Researcher: The target is a phosphotyrosine protein phosphatase I domain-containing protein from Pseudomonadota.

Target sequence: MKNVLILCTGNSARSVLGEGLVHHLGAGRFRALSAGSKPMGRVNPFALETLAAHGMALPEARSKSWDEFAKPDSPPIDFVFTVCDSANNEECPYFPGPGVRAHWGIEDPSHVAGDDAAKRAAFELAYQKLRRKVEAFVALDLDALPAAELKQALTDIGKLD

Starting minibinder: DEILDLWEEYRDWFREDYEDKEKAKKILDKLKEYKEKNPDEFSENLKDLLKRYEENPDDLNSPMYFDVYENFEDLAERVEKRRRSQ

A model of the two together, with the target as the first chain:
Amino acid sequence: MKNVLILCTGNSARSVLGEGLVHHLGAGRFRALSAGSKPMGRVNPFALETLAAHGMALPEARSKSWDEFAKPDSPPIDFVFTVCDSANNEECPYFPGPGVRAHWGIEDPSHVAGDDAAKRAAFELAYQKLRRKVEAFVALDLDALPAAELKQALTDIGKLD
Amino acid sequence: DEILDLWEEYRDWFREDYEDKEKAKKILDKLKEYKEKNPDEFSENLKDLLKRYEENPDDLNSPMYFDVYENFEDLAERVEKRRRSQ
Repeated sequence: MKNVLILCTGNSARSVLGEGLVHHLGAGRFRALSAGSKPMGRVNPFALETLAAHGMALPEARSKSWDEFAKPDSPPIDFVFTVCDSANNEECPYFPGPGVRAHWGIEDPSHVAGDDAAKRAAFELAYQKLRRKVEAFVALDLDALPAAELKQALTDIGKLD
Repeated sequence: DEILDLWEEYRDWFREDYEDKEKAKKILDKLKEYKEKNPDEFSENLKDLLKRYEENPDDLNSPMYFDVYENFEDLAERVEKRRRSQ
């Protein structure tokens, strides 16, 4: 089982959507984790609502610091995906393990102006964008890809819209 | 500093006591009072959020409090930065 760490600044919206998608679409193959550089300390309910509406419930989701995964006794991380630009640009700590990195950035649905309906629509769009990336990721034959081809494949997945 | 203390209260409430919406109301009422005295310190987003709160203060399940968190943090950072340069 391989550990997938999804990073965003607040660990409240996008990285929770990504964690839920990897948890459900990668079941049996991947363990989904998420963290933030400046965690809000609480998960946005629209992220949980959106996941639940798609059968991707994530009741144990928690907004937490990436430092929890950078301890000497932390489990090894096989993949690190950043889903916001500021997390990609920030100097992150060393995570134990292979830590193959890719940037899968999407717009922040929580910053969309408007009422709750507008925000729900933005969260649905973010979910769909991340779902396409996660679907492509879990379809990879990891045993068949040399390291350079794997890195390139993950980068190409990040460019999917 | 009144606004920086109020930000710390909101942040701590949001992280530790989120279910206590009466505490959130007290903080937001004080923030509204501060806005009336210092309107130019507030972003248009934060002013709009406070207006939405006033129109429906009993909607305790609204995710609006997440928007307030981000905009209040921005306000606190601007105030802190300005006062350090004085």

Modeller: All structures and binding changes here are computed predictions, not laboratory measurements.

Researcher: Binder E70, on helix 4, lies against target M40 and hydrogen-bonds to H111. Does E70S bind more tightly or more loosely?

Modeller: More tightly, by prediction, so it becomes the template for further swaps. Serine touches only H111, but removes a negative charge near target D108, probably relieving repulsion.

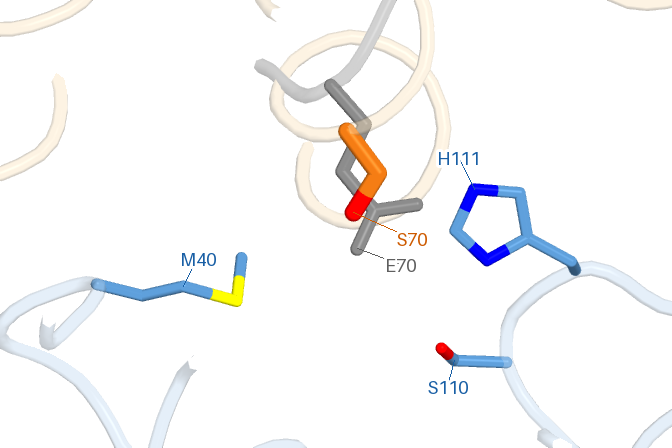
E70S beside target M40, S110 and H111, with the old side chain gray, the new one orange and target residues blue. Here and below, any dashes link polar atoms that lie close in one sampled model; only those that persist from model to model count as bonds in the text.

Researcher: On that helix, F66 contacts target M40 and R42 through P45, D67 pairs with K119, S70 touches H111, and E73 grazes K38. Would F66L/D67G/S70K/E73D disrupt or enhance binding?

Modeller: Predicted binding is severely disrupted. No reliable pose emerges, and no single swap can be blamed.

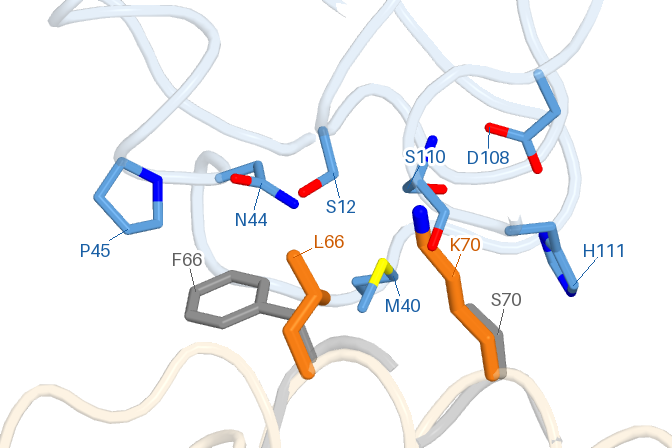
F66L and S70K overlaid on the template's pose, near target M40, P45 and H111.

Researcher: Binder S62 has no lasting target contact. With S62D, would the hold be firmer?

Modeller: No, the predicted hold is about the same, and the template stays. Aspartate only brushes target P45, probably too lightly to matter.

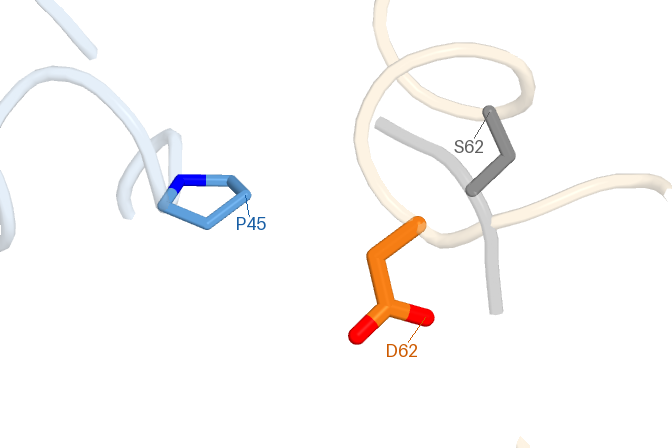
S62D beside target P45.

Researcher: Binder R15, on helix 1, hydrogen-bonds to target P39's backbone and, through its own backbone, to R42. Is R15L tighter or looser?

Modeller: Far looser, as modelled. Leucine keeps the R42 bond and touches G41, but its side chain cannot hydrogen-bond to P39, which may explain the loss.

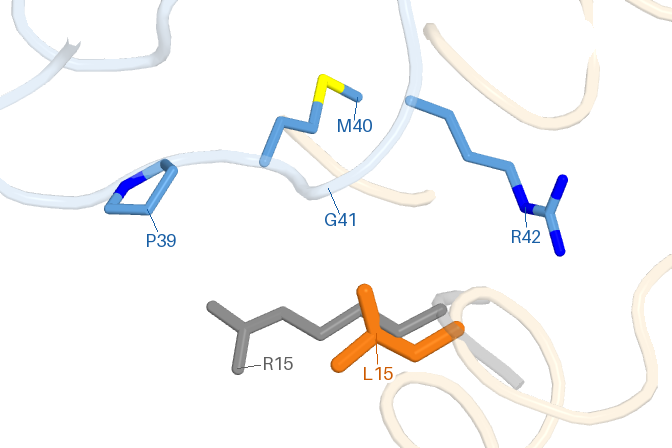
R15L beside target P39 through R42.

Researcher: Binder R52, on helix 3, grazes target G114 and D116. Would R52N disrupt binding or help it?

Modeller: It weakens predicted binding. Asparagine makes no lasting contact, presumably being too short to reach that loop.

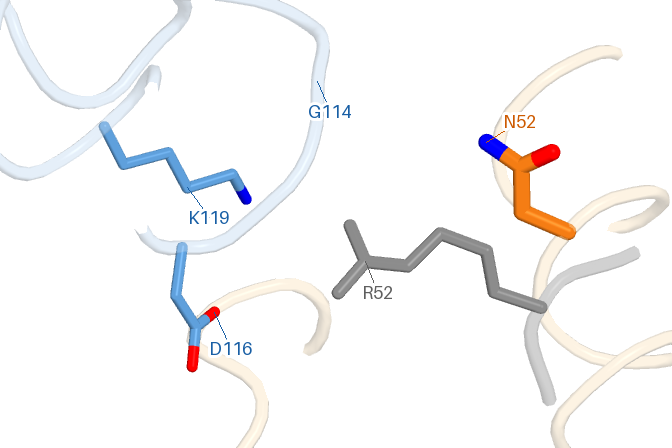
R52N with target G114, D116 and K119.

Researcher: Binder E16 brushes target R42, E19 has no steady partner, D67 pairs with K119, and S70 meets H111. Would E16D/E19L/D67V/S70I hold more firmly?

Modeller: No, much less firmly by prediction, with no dependable pose. Losing the salt bridge or crowding position 70 could contribute, but the effects cannot be separated.

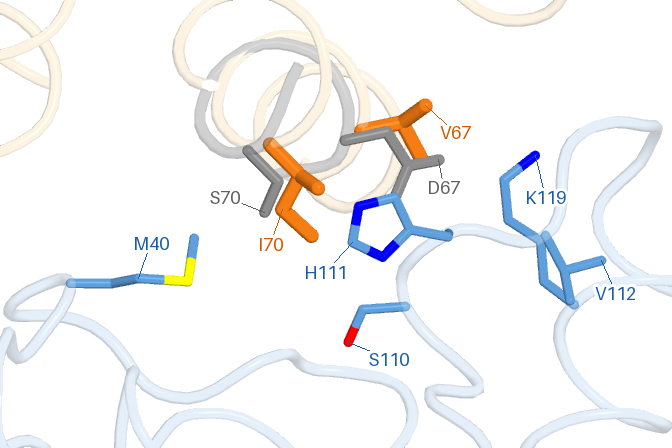
S70I and D67V near target H111, V112 and K119.

Researcher: Returning to binder R15 and its bonds to target P39 and R42, does R15F tighten or loosen binding?

Modeller: It greatly loosens predicted binding and leaves the placement uncertain. A rigid ring with no hydrogen-bond donor seems poorly suited to this stretch of target backbone.

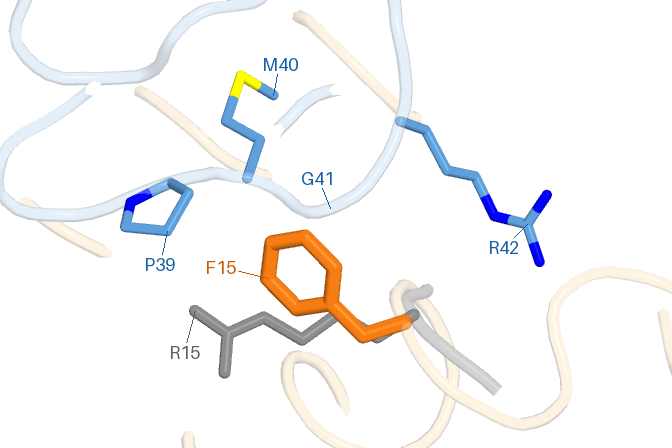
R15F overlaid on the template's pose, beside target P39 through R42.

Researcher: Binder F66 nestles against target M40 and R42 through P45. Would F66M disturb binding or improve it?

Modeller: Predicted binding falls sharply, without a settled pose. Methionine is also hydrophobic, so the ring's broad, flat shape probably matters.

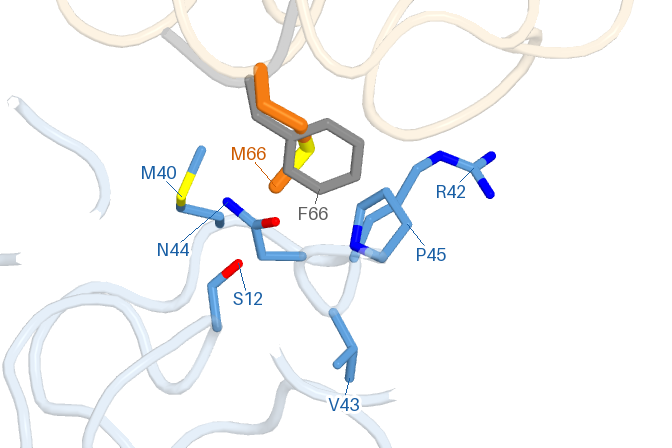
F66M with target M40 and R42 through P45.

Researcher: Take binder R15, E19 and F66 again, plus D74, which grazes target H111. Would R15H/E19D/F66M/D74S give a firmer grip?

Modeller: No, a far weaker one is predicted, with no clear placement. F66M does comparable damage alone, so this mutant says little about the other swaps.

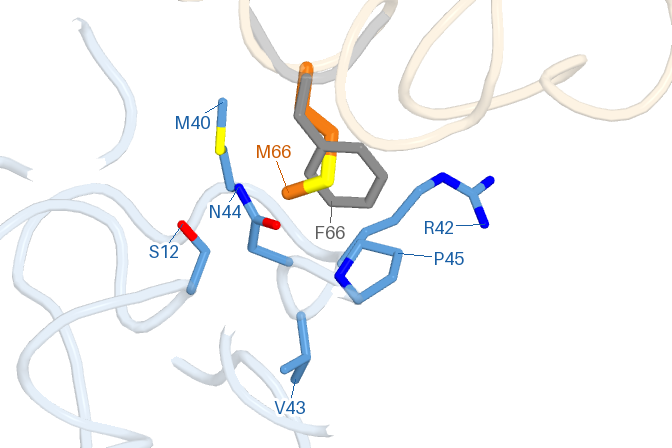
F66M within the combined mutant, near target M40, R42 and P45.

Researcher: Binder P63 rests on target P45 and F46. Does P63V bind more tightly or more loosely?

Modeller: More loosely, in the prediction. Valine touches F46 and K119 but leaves P45. Proline's compact ring may fit better here, early in helix 4.

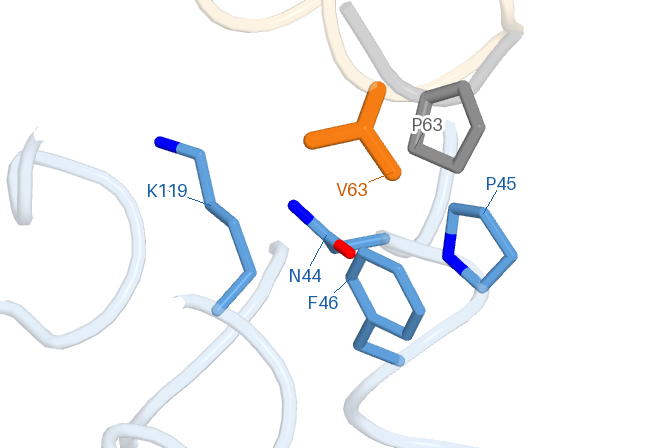
P63V beside target P45, F46 and K119.

Researcher: Binder F14 lies against target M40 and R42, its backbone bonding to R42. Would F14L enhance binding or disrupt it?

Modeller: Modelled binding is badly disrupted, and the pose becomes unreliable. Leucine probably cannot cover those long side chains as the ring does.

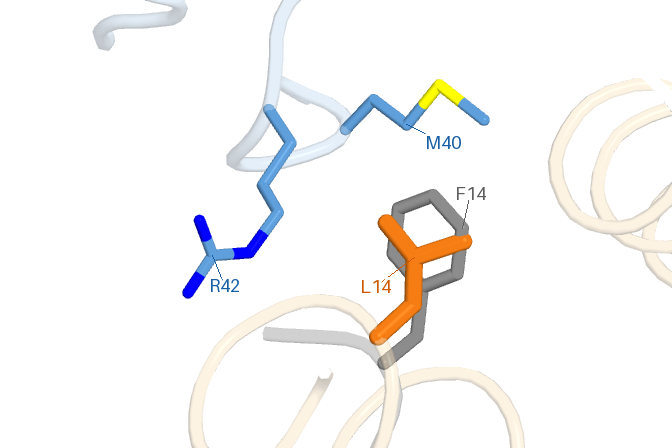
F14L beside target M40 and R42.

Researcher: With R15Q replacing the binder arginine that bonds to target P39 and R42, would the hold be firmer?

Modeller: Yes, it is predicted to be firmer, and this becomes the template. Glutamine hydrogen-bonds to the backbones of P39 and M40 and rests against M40. Its amide can donate hydrogen bonds, unlike leucine or phenylalanine, and may fit more neatly than arginine.

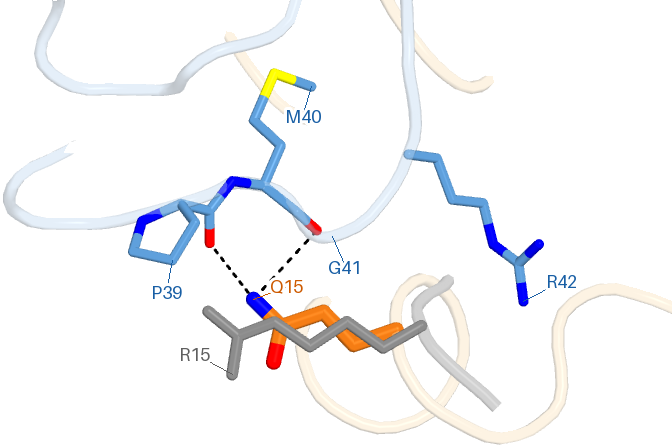
R15Q with target P39 through R42.

Researcher: Binder N61 and S62 lack steady contacts, while D67 and E73 form salt bridges with target K119 and K38. Is N61D/S62D/D67S/E73F tighter or looser?

Modeller: Tighter, as computed, so all four swaps enter the template. S67 hydrogen-bonds to target V112's backbone, F73 lies against T9 and K38, and D62 brushes P45. Binder L49 also gains contact with A113, and R52 bonds to the backbones of A113 and G114. Together these may outweigh the lost salt bridges and D61's closeness to the like-charged target D116, though no single swap can be credited.

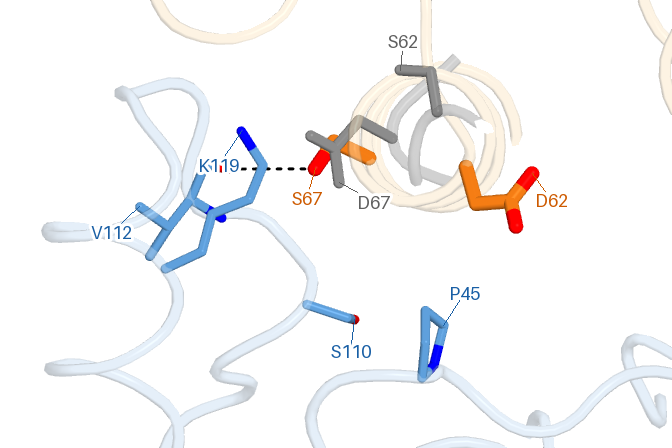
D67S and S62D near target P45, V112 and K119.

Researcher: Binder N45, S70 and D74 now all hydrogen-bond to target H111. N45 also touches A113, S70 bonds to S110, and Y69 rests on M40. Would N45D/Y69L/S70Q/D74E disrupt or strengthen binding?

Modeller: Predicted binding drops steeply, with no trustworthy pose. Disturbing the network around H111 is a plausible cause, as is losing the ring against M40.

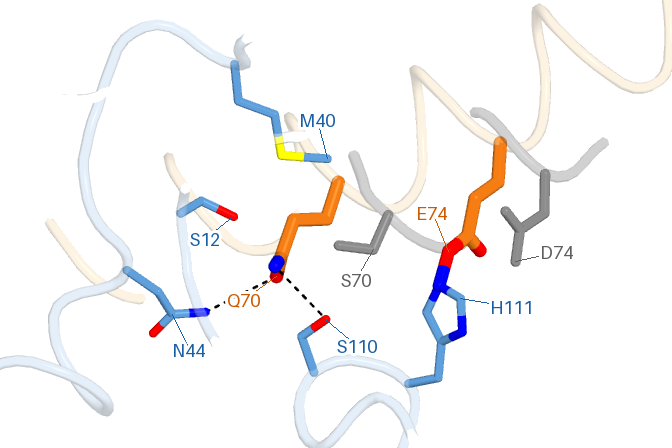
S70Q and D74E near target M40, S110 and H111.

Researcher: Binder S70 bonds to target S110 and H111. Would restoring glutamate with S70E hold the target more firmly?

Modeller: No, far less firmly, by prediction. Glutamate still bonds to S110 and touches H111, and adds M40, but brings its charge near target D108. Binder L49 and R52 also lose their contacts at A113 and G114. Changing this position in both directions points to charge repulsion, though size may contribute.

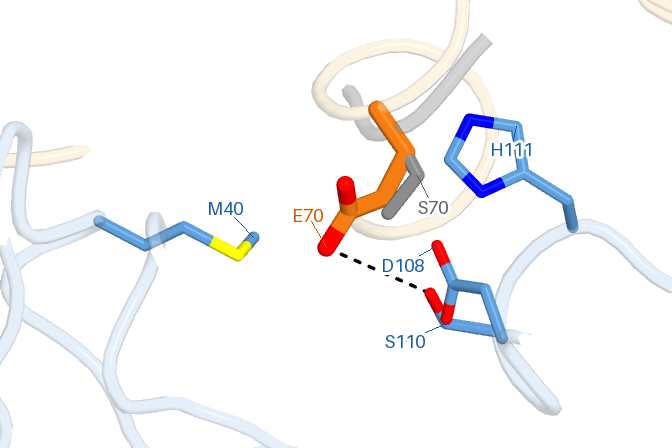
S70E with target M40, D108, S110 and H111.

Researcher: Binder Y18, in a loop, leans on target R42. Does Y18N tighten or loosen binding?

Modeller: Neither; predicted binding is similar, and the template keeps tyrosine. Asparagine only grazes R42, and the backbones of binder F14 and Q15 lose their bonds to it. A new salt bridge from binder D62 to R42 may compensate.

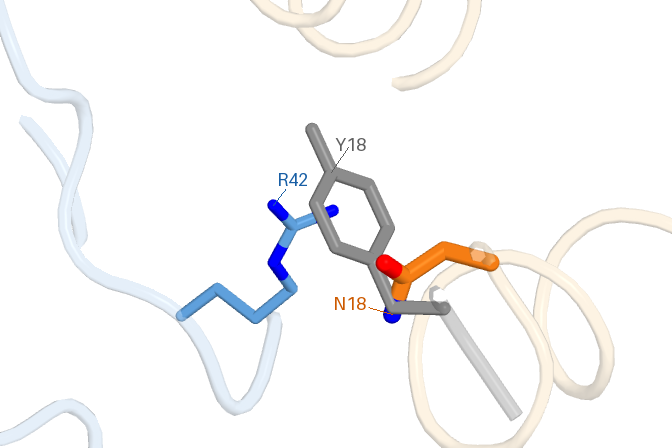
Y18N beside target R42.

Researcher: Binder Q15 bonds to target P39, M40 and R42, Y69 touches M40, S70 engages S110 and H111, and R84 has no steady partner. Would Q15E/Y69F/S70E/R84K grip more firmly?

Modeller: No, the expected grip is much weaker, and the pose is unresolved. S70E alone could account for that, so the other swaps cannot be judged.

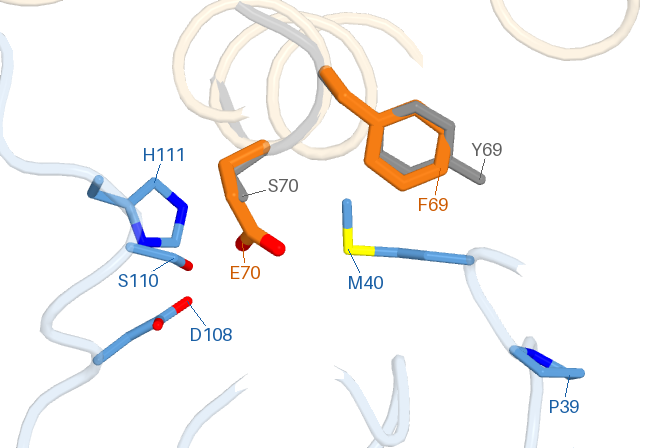
S70E and Y69F overlaid on the template's pose, near target M40, D108 and H111.

Researcher: Which design comes out best overall?

Modeller: The one carrying R15Q/N61D/S62D/D67S/E70S/E73F. It is predicted to bind far better than the start, with a confidently modelled interface.

Final sequence: DEILDLWEEYRDWFQEDYEDKEKAKKILDKLKEYKEKNPDEFSENLKDLLKRYEENPDDLDDPMYFSVYSNFFDLAERVEKRRRSQ

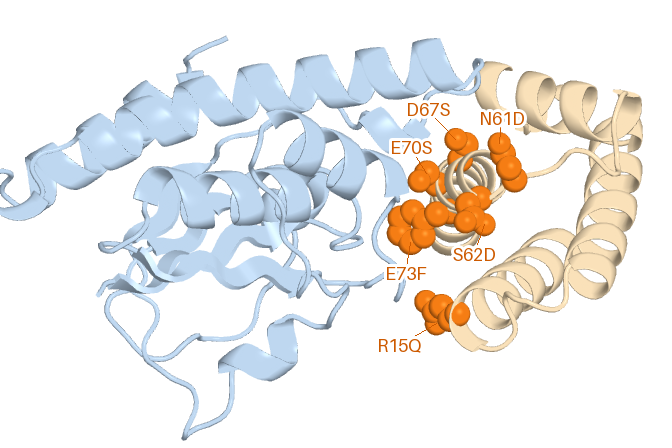
The final complex, with the target pale blue, the binder pale orange and side chains that differ from the start as orange spheres.

Researcher: What does this target want from a binder?

Modeller: The predictions favor aromatic rings at binder positions 14 and 66, against the target loop around M40 and R42, and proline at 63 beside F46. Position 15 suits a hydrogen-bond donor for the P39 and M40 backbone, with glutamine the best of those tried. Along target S110 to G114, they favor a small, neutral serine at 70 and a long arginine at 52. Binder S67 and F73 are supported only as part of a group, while position 18 tolerates asparagine.

They argue against leucine at 14, methionine at 66, valine at 63, hydrophobic residues at 15, shortening 52 to asparagine, and a negative charge at 70 beside target D108.